Researcher: The surface this nanobody covers is the N-terminal strand of the HPr family phosphocarrier protein from Desulfogranum marinum, together with the start of its last helix.

The target sequence is MSQVIASYNIGNSKGVHGRVATKLAEIALEFDVEVLIEHNGSQVSCDSILDVLSMALVHGSEVQVILSGEKARSALVEIGAVLTAENDP

The starting nanobody is DVQLVESGGGSVQAGGSLRLSCAASGKTSSIEVMGWFRQAPGKEREGVAAGVTREGILYYADSVKGRFTVSLDNAENTVYLQMNSLKPEDTALYYCAASLKDYENNLKVENYDYWGQGTQVTVSS

A model of the two together, with the target as the first chain:
Amino acid sequence: MSQVIASYNIGNSKGVHGRVATKLAEIALEFDVEVLIEHNGSQVSCDSILDVLSMALVHGSEVQVILSGEKARSALVEIGAVLTAENDP
Amino acid sequence: DVQLVESGGGSVQAGGSLRLSCAASGKTSSIEVMGWFRQAPGKEREGVAAGVTREGILYYADSVKGRFTVSLDNAENTVYLQMNSLKPEDTALYYCAASLKDYENNLKVENYDYWGQGTQVTVSS
């Protein structure tokens, strides 16, 4: 098994709020992958919307995402699109 | 055609570090992925780490995560492998490889088109 890793800057002017966090969890479930978000030395799973919200990721925050699973690369495309989009999903 | 030249292999004690380099030459604009593979005696060649050249997407085998870091210098057509916290189990011939296509899994041997000659890494206890 392998990990797929990429870095993104948060594009949404409101940061990673409830709608964004929910979409990330939905993508993880849809692709059957584990998605971890790392910021400033802290790491949380996208399975926990509350944990993601607790990171307080604002516009321009740089995050690293770490994906595991058979479809990790395909899921990364969707995760990256959500994180970098200016508008809510 | 693409030519790949590895360097940086050697002998080190367990817990030590080594940095491998691989320079690509030739039709390098066609390269989509560069990767590192290794083959220990009596074992099959396996993917270690890889990078998608223009996307910054990185792949790591579970056995090396947290210890190895792959990085790419697109301007120099060079891929690096920083190997920290080396273990005797990391002893192998390390190969640089290049793929003309970006795949879902870029750690599969069969997905790579060009190969270097390999550089030996030996980790003693």

Numbering is sequential along each chain, with no antibody scheme. How do the two meet?

Modeller: All the structures and outcomes here are computed, and none is measured. The nanobody's CDR2 and adjoining framework run along the target's strand, with L58, Y60 and D62 making backbone hydrogen bonds to target I5, Q3 and M1. CDR3 meets the helix at target R73 and S74.

Researcher: Call the best design so far the parent. What does V52N do, in CDR2, where the valine grazes target R73?

Modeller: It is predicted to impair binding. The asparagine also just grazes R73, and binder Y59 gains packing against that arginine. These contacts don't explain the loss.

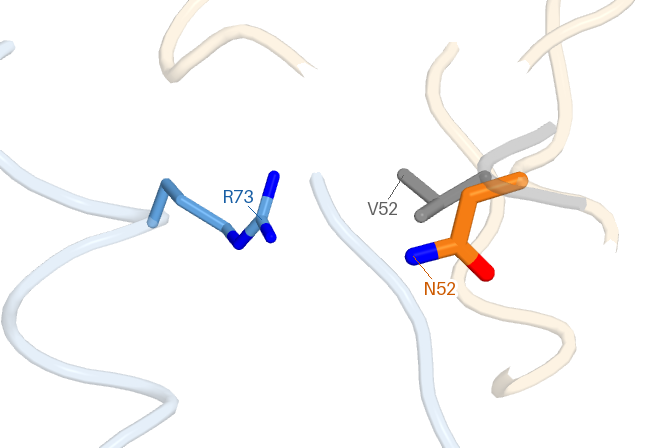
V52N beside target R73, with the old side chain gray, the new one orange and target residues blue. In every panel, a dashed line is a polar contact in that particular model; the description keeps to bonds found in a majority of the models.

Researcher: What about G56Y/L58P/D102S? G56 brushes target I5 and A6, L58 pairs with the I5 backbone, and D102 in CDR3 forms a salt bridge with target R73.

Modeller: Predicted affinity falls sharply, and no reliable pose emerges. Proline lacks the backbone NH used in strand pairing and serine lacks the charge, so either could contribute.

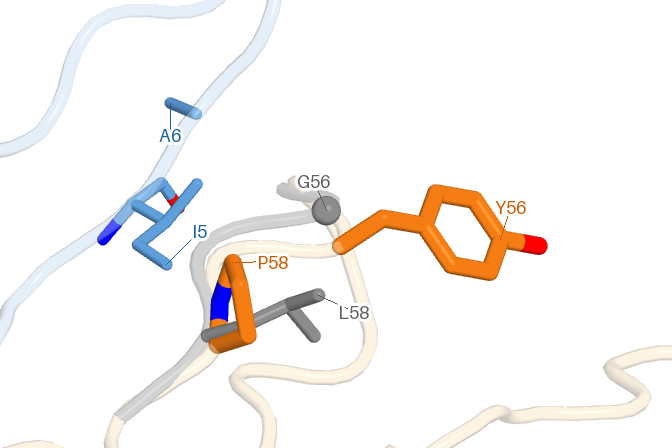
G56Y and L58P on the parent's pose, near target I5 and A6.

Researcher: V52E/L58H/Y59L is all in CDR2. V52 skims target R73, L58 bonds to target I5, and Y59 packs against target V4 while hydrogen bonding to R73.

Modeller: The calculation strongly disfavors it and cannot place the binder with confidence. Losing the aromatic ring at 59 may matter, though the three mutations can't be separated.

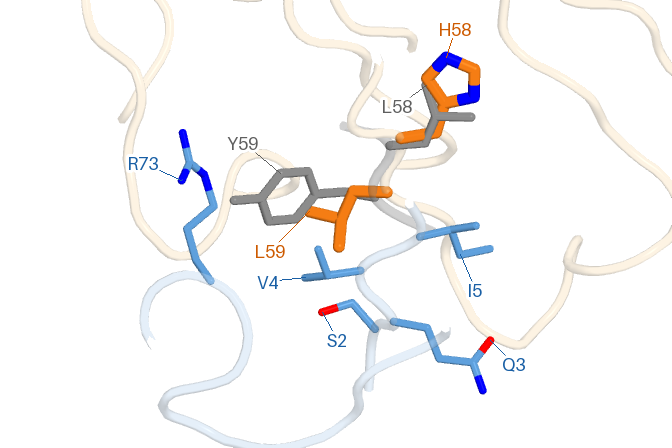
Y59L and L58H near target Q3, V4, I5 and R73.

Researcher: And I57Y/Y59S/D102R? I57 in CDR2 rests on target R73 and L76, and both Y59 and D102 bond to that same arginine.

Modeller: This is expected to reduce affinity greatly, with no trustworthy pose. Three partners of R73 change together, and one takes on a positive charge that would plausibly repel it.

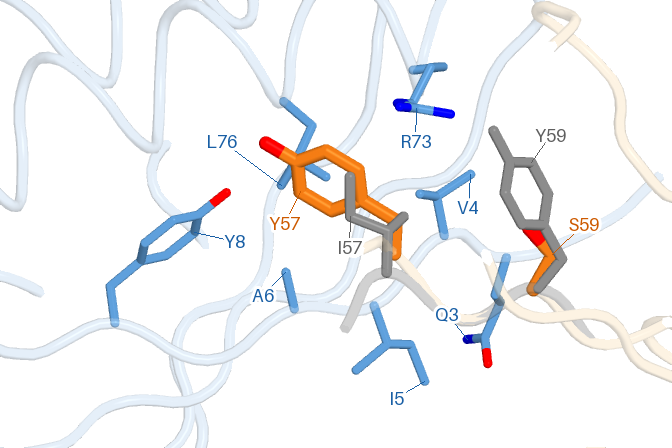
I57Y and Y59S on the parent's pose, near target V4, R73 and L76.

Researcher: What if D102V alone replaces the aspartate that pairs with target R73?

Modeller: It is predicted to destabilize the complex substantially. Valine packs against R73, binder I57 loses its packing there, and binder L107 settles against target S2. Nonpolar contact apparently cannot substitute for the salt bridge.

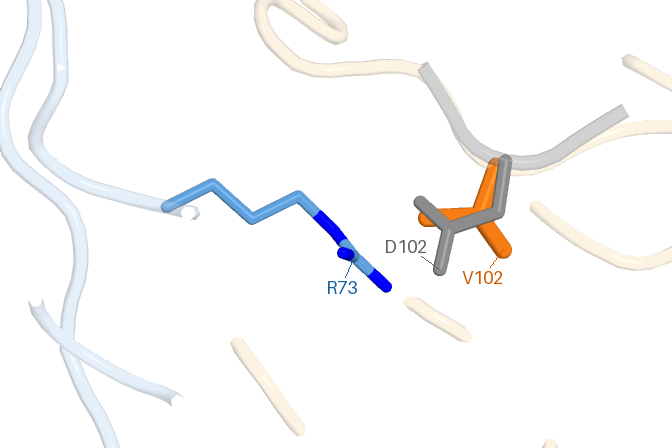
D102V beside target R73.

Researcher: D102Y puts an aromatic ring in place of that salt-bridging aspartate. How does it fare?

Modeller: Predicted affinity drops steeply, and the pose becomes uncertain. A ring can stack on arginine, but like valine it is uncharged, which again suggests that the carboxylate matters.

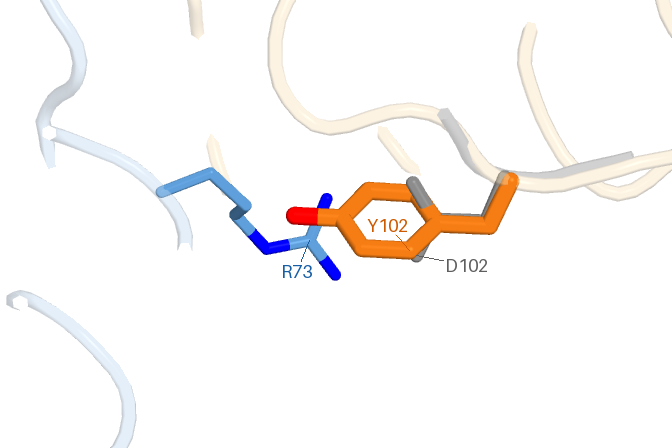
D102Y on the parent's pose, beside target R73.

Researcher: Consider D102N/Y103D/E104G in CDR3. Besides D102's bridge, Y103 lightly touches target R73, while E104 packs on it and hydrogen bonds to the backbone of R73 and S74 and to the serine itself.

Modeller: It is heavily disfavored by the calculation, with no dependable pose. Both original carboxylates are gone, and a new one at 103 seemingly cannot stand in for them.

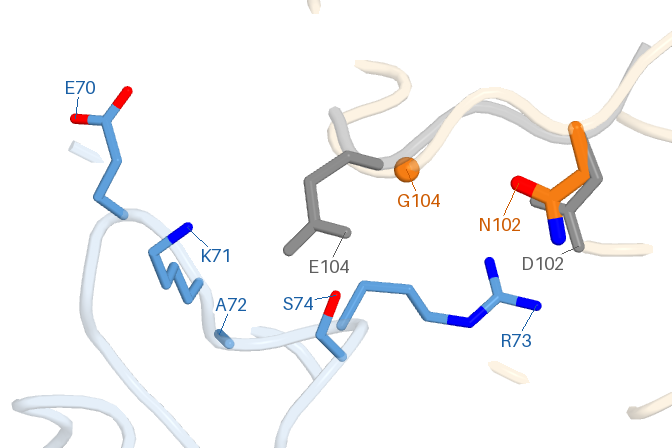
E104G and D102N on the parent's pose, near target R73 and S74.

Researcher: G56M/Y103H/L107D changes three light contacts: G56 with target I5 and A6, Y103 with target R73, and CDR3's L107 with target S2. What happens?

Modeller: Predicted affinity falls. D107 gains a hydrogen bond to S2, M56 only brushes I5, and H103 has no consistent contact. Binder E104 also loses its bond to the R73 backbone, which may outweigh the new one.

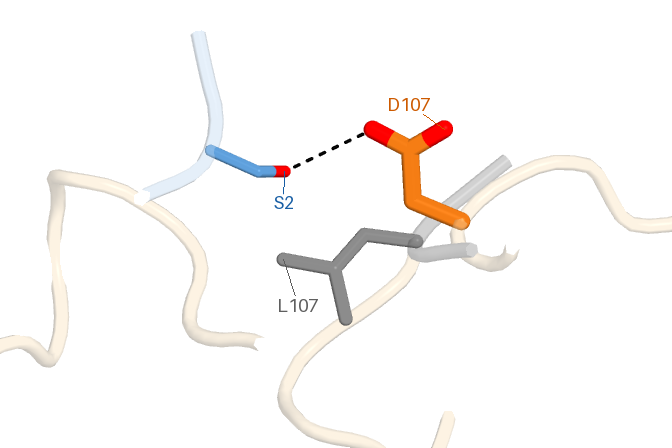
L107D beside target S2.

Researcher: How about G56K/Y59R/D102E? G56 lies by the target's strand, Y59 touches target V4 and R73, and D102 bridges to R73.

Modeller: It is predicted to impair binding severely, and no pose is convincing. Glutamate keeps the charge at 102, but two positive side chains arrive near an arginine. That may be the trouble, so glutamate itself can't be judged.

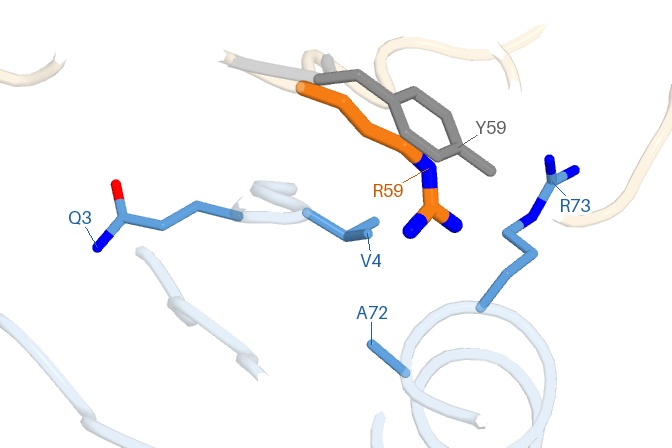
Y59R on the parent's pose, near target V4 and R73.

Researcher: Take L58R/Y59R/D102F, at the backbone partner of target I5 and the two residues bonded to the side chain or backbone of target R73 from positions 59 and 102.

Modeller: The complex is predicted to be greatly destabilized, and its arrangement is unresolved. Removing an acid while adding two arginines probably makes this face a poor electrostatic match for R73.

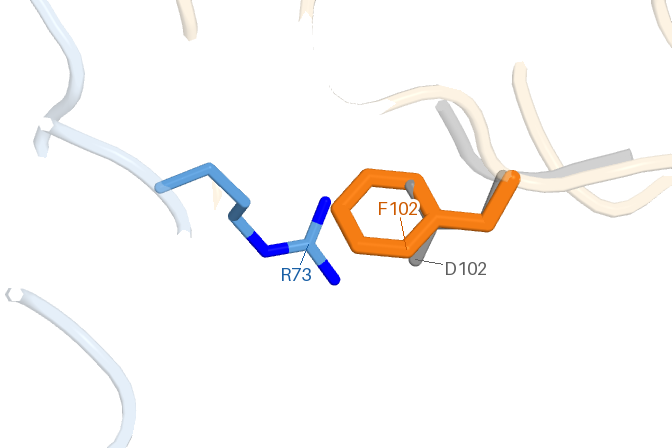
D102F on the parent's pose, beside target R73.

Researcher: What does Y59W do on its own? The tyrosine packs on target V4 and hydrogen bonds to target R73.

Modeller: It is predicted to improve binding and becomes the parent. Tryptophan gives up the hydrogen bond but packs on both V4 and R73, its broader ring probably suiting the valine and the arginine's long side chain. Binder K65 also gains packing on target I5, and E104 gains a bond to the backbone of target A72.

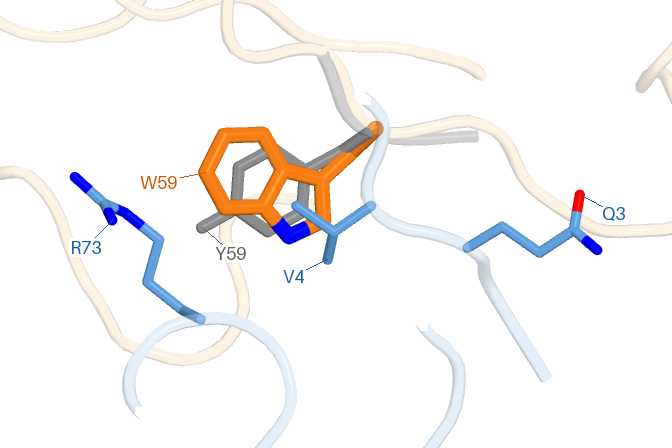
Y59W near target Q3, V4 and R73.

Researcher: On that parent, what about Y103L/E104Q/L107F? Y103 and L107 skim target R73 and S2, while E104 packs on target K71 and R73 and bonds to the backbone from A72 to S74.

Modeller: Predicted affinity falls a long way, and the binder docks differently. L103 packs on target I5, Q104 pairs with the I5 backbone and packs on target V4 and L76, and F107 finds no lasting contact. Backbone NH groups at the start of a helix attract a carboxylate, so neutralizing E104 may release that anchor.

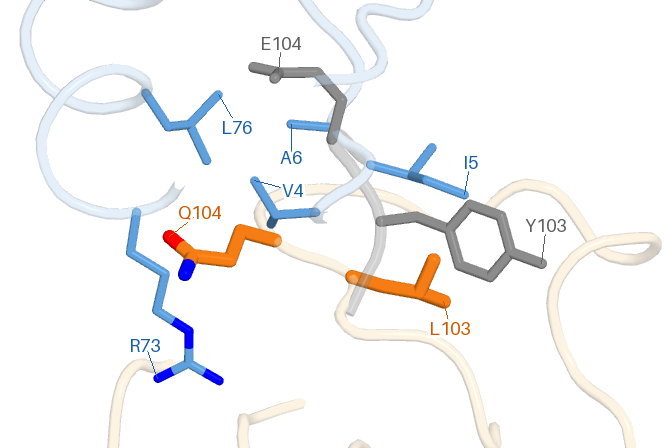
E104Q and Y103L, with the parent laid onto the variant's pose, near target V4, I5 and L76.

Researcher: W59N exchanges the ring lying on target V4 and R73 for a small amide. What follows?

Modeller: It is expected to reduce affinity markedly. The pose shifts, and N59 makes no stable contact with the target. Asparagine is probably too short and polar to fill the space that tyrosine or tryptophan occupies.

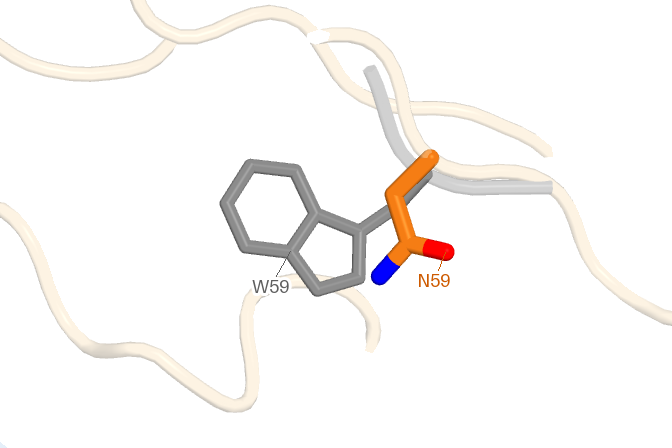
W59N, with the parent laid onto the variant's pose and no target residue near enough to draw.

Researcher: And L58V/W59E/E104Y? L58 pairs with target I5, W59 covers target V4 and R73, and E104 bonds to the start of the helix.

Modeller: The calculation disfavors it by a wide margin and finds no reliable pose. The ring at 59 and the acid at 104 disappear together, plausibly weakening the hold on both strand and helix.

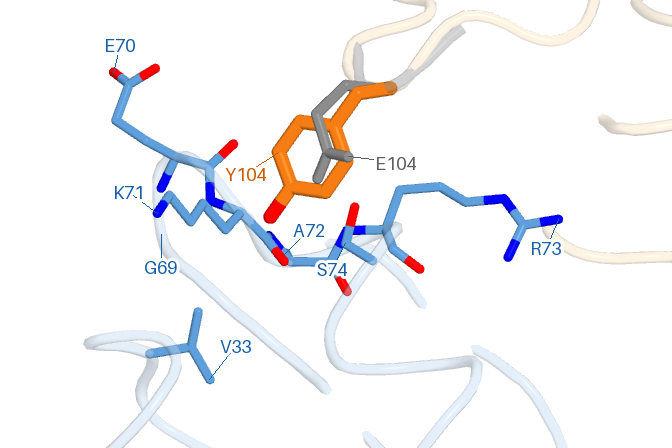
E104Y on the parent's pose, near target K71, A72, R73 and S74.

Researcher: What about L58F/Y103N/L107M? L58 makes the backbone bond to target I5, and Y103 and L107 only graze target R73 and S2.

Modeller: Predicted affinity rises, and this variant takes over as the parent, keeping W59. F58 retains the backbone bond, N103 still grazes R73, and M107 now packs on S2. The flexible methionine may fit there more closely, but no mutation can be credited individually.

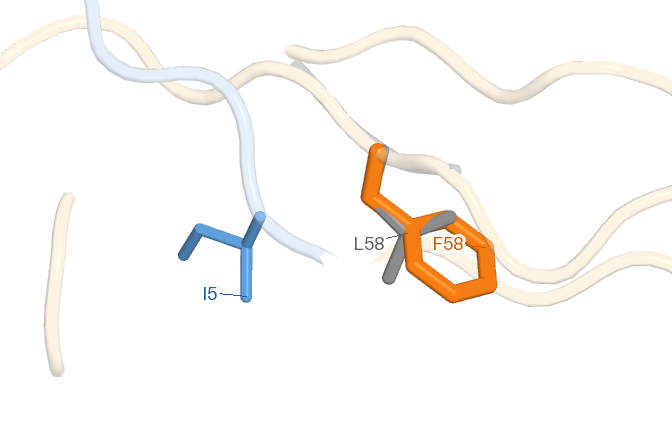
L58F beside target I5.

Researcher: How does G56R/I57R/N103E fare? G56 brushes target I5, A6 and S7, I57 packs on target L76, and N103 skims target R73.

Modeller: It is predicted to impair binding badly, leaving no credible pose. Two long, charged side chains may crowd the strand and suit the nonpolar L76 poorly, though E103 could also contribute.

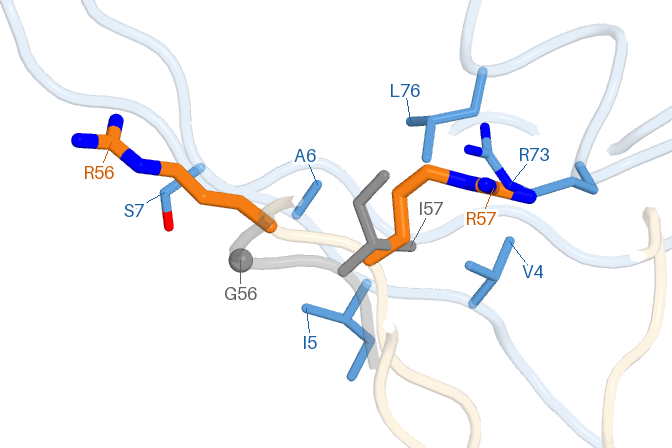
G56R and I57R on the parent's pose, near target I5, A6, S7 and L76.

Researcher: What about I57Y by itself, replacing the isoleucine against target L76?

Modeller: It is strongly disfavored by the calculation. Tyrosine packs on target A6, R73 and L76, yet binder E104 loses its bond to the backbone of target A72. The bulkier ring may nudge the helix out of place, so wider contact need not mean a better fit.

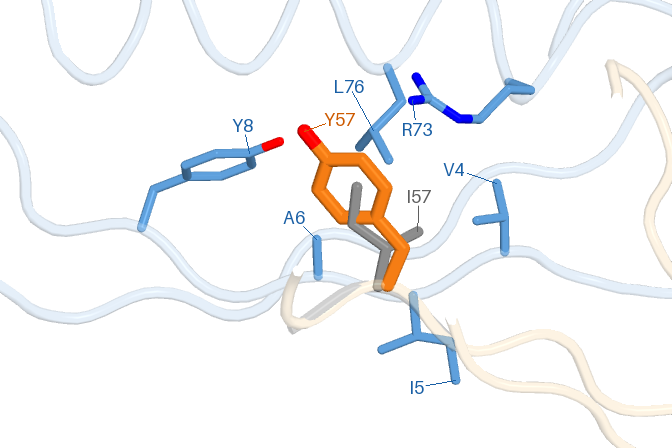
I57Y near target A6, R73 and L76.

Researcher: And E104R? The glutamate packs on target K71 and R73 and hydrogen bonds to target A72, R73 and S74.

Modeller: It is expected to reduce affinity drastically, and the binder has no well-defined placement. A positive charge probably clashes with K71 and R73, and arginine cannot accept hydrogen bonds from the helix backbone as glutamate does.

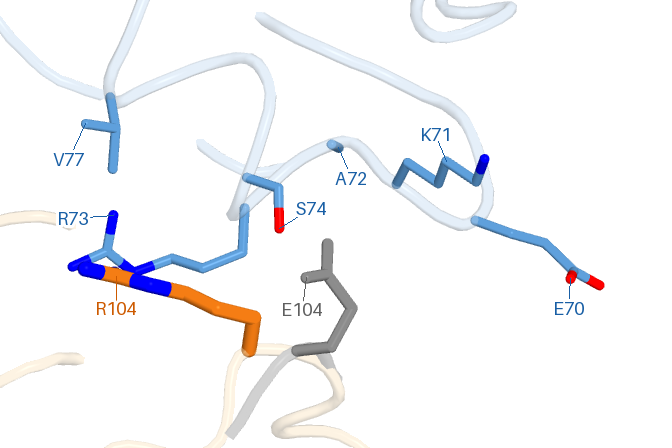
E104R on the parent's pose, near target K71, A72, R73 and S74.

Researcher: Which design comes out best overall?

Modeller: The one carrying L58F/Y59W/Y103N/L107M. Its predicted binding is far better than the starting design's, and its interface is modelled with confidence.

Its sequence is DVQLVESGGGSVQAGGSLRLSCAASGKTSSIEVMGWFRQAPGKEREGVAAGVTREGIFWYADSVKGRFTVSLDNAENTVYLQMNSLKPEDTALYYCAASLKDNENNMKVENYDYWGQGTQVTVSS

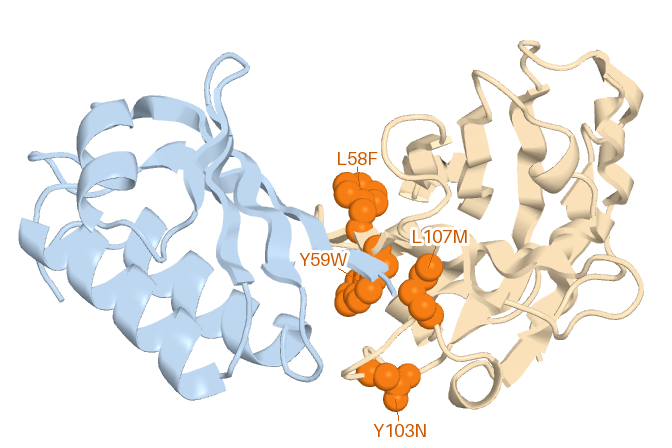
The final complex, with the target pale blue, the binder pale orange and side chains that differ from the start as orange spheres.

Researcher: So what does this target want from a binder?

Modeller: The predictions favor a hold on both strand and helix. Along the strand, binder positions 58, 60 and 62 keep their backbone bonds to target I5, Q3 and M1, supported by K65 against Q3. Position 59 does best with a large aromatic, tryptophan, over target V4 and R73, and position 57 with a compact isoleucine against target L76. At the helix, the predictions favor two acids: D102 paired with target R73, and E104 bonded to the backbone of target A72 to S74. F58, N103 and M107 are favored as a set.

They argue against removing either acid, placing positive charge near target R73, shrinking the side chain at 59, or putting a bulky ring at 57.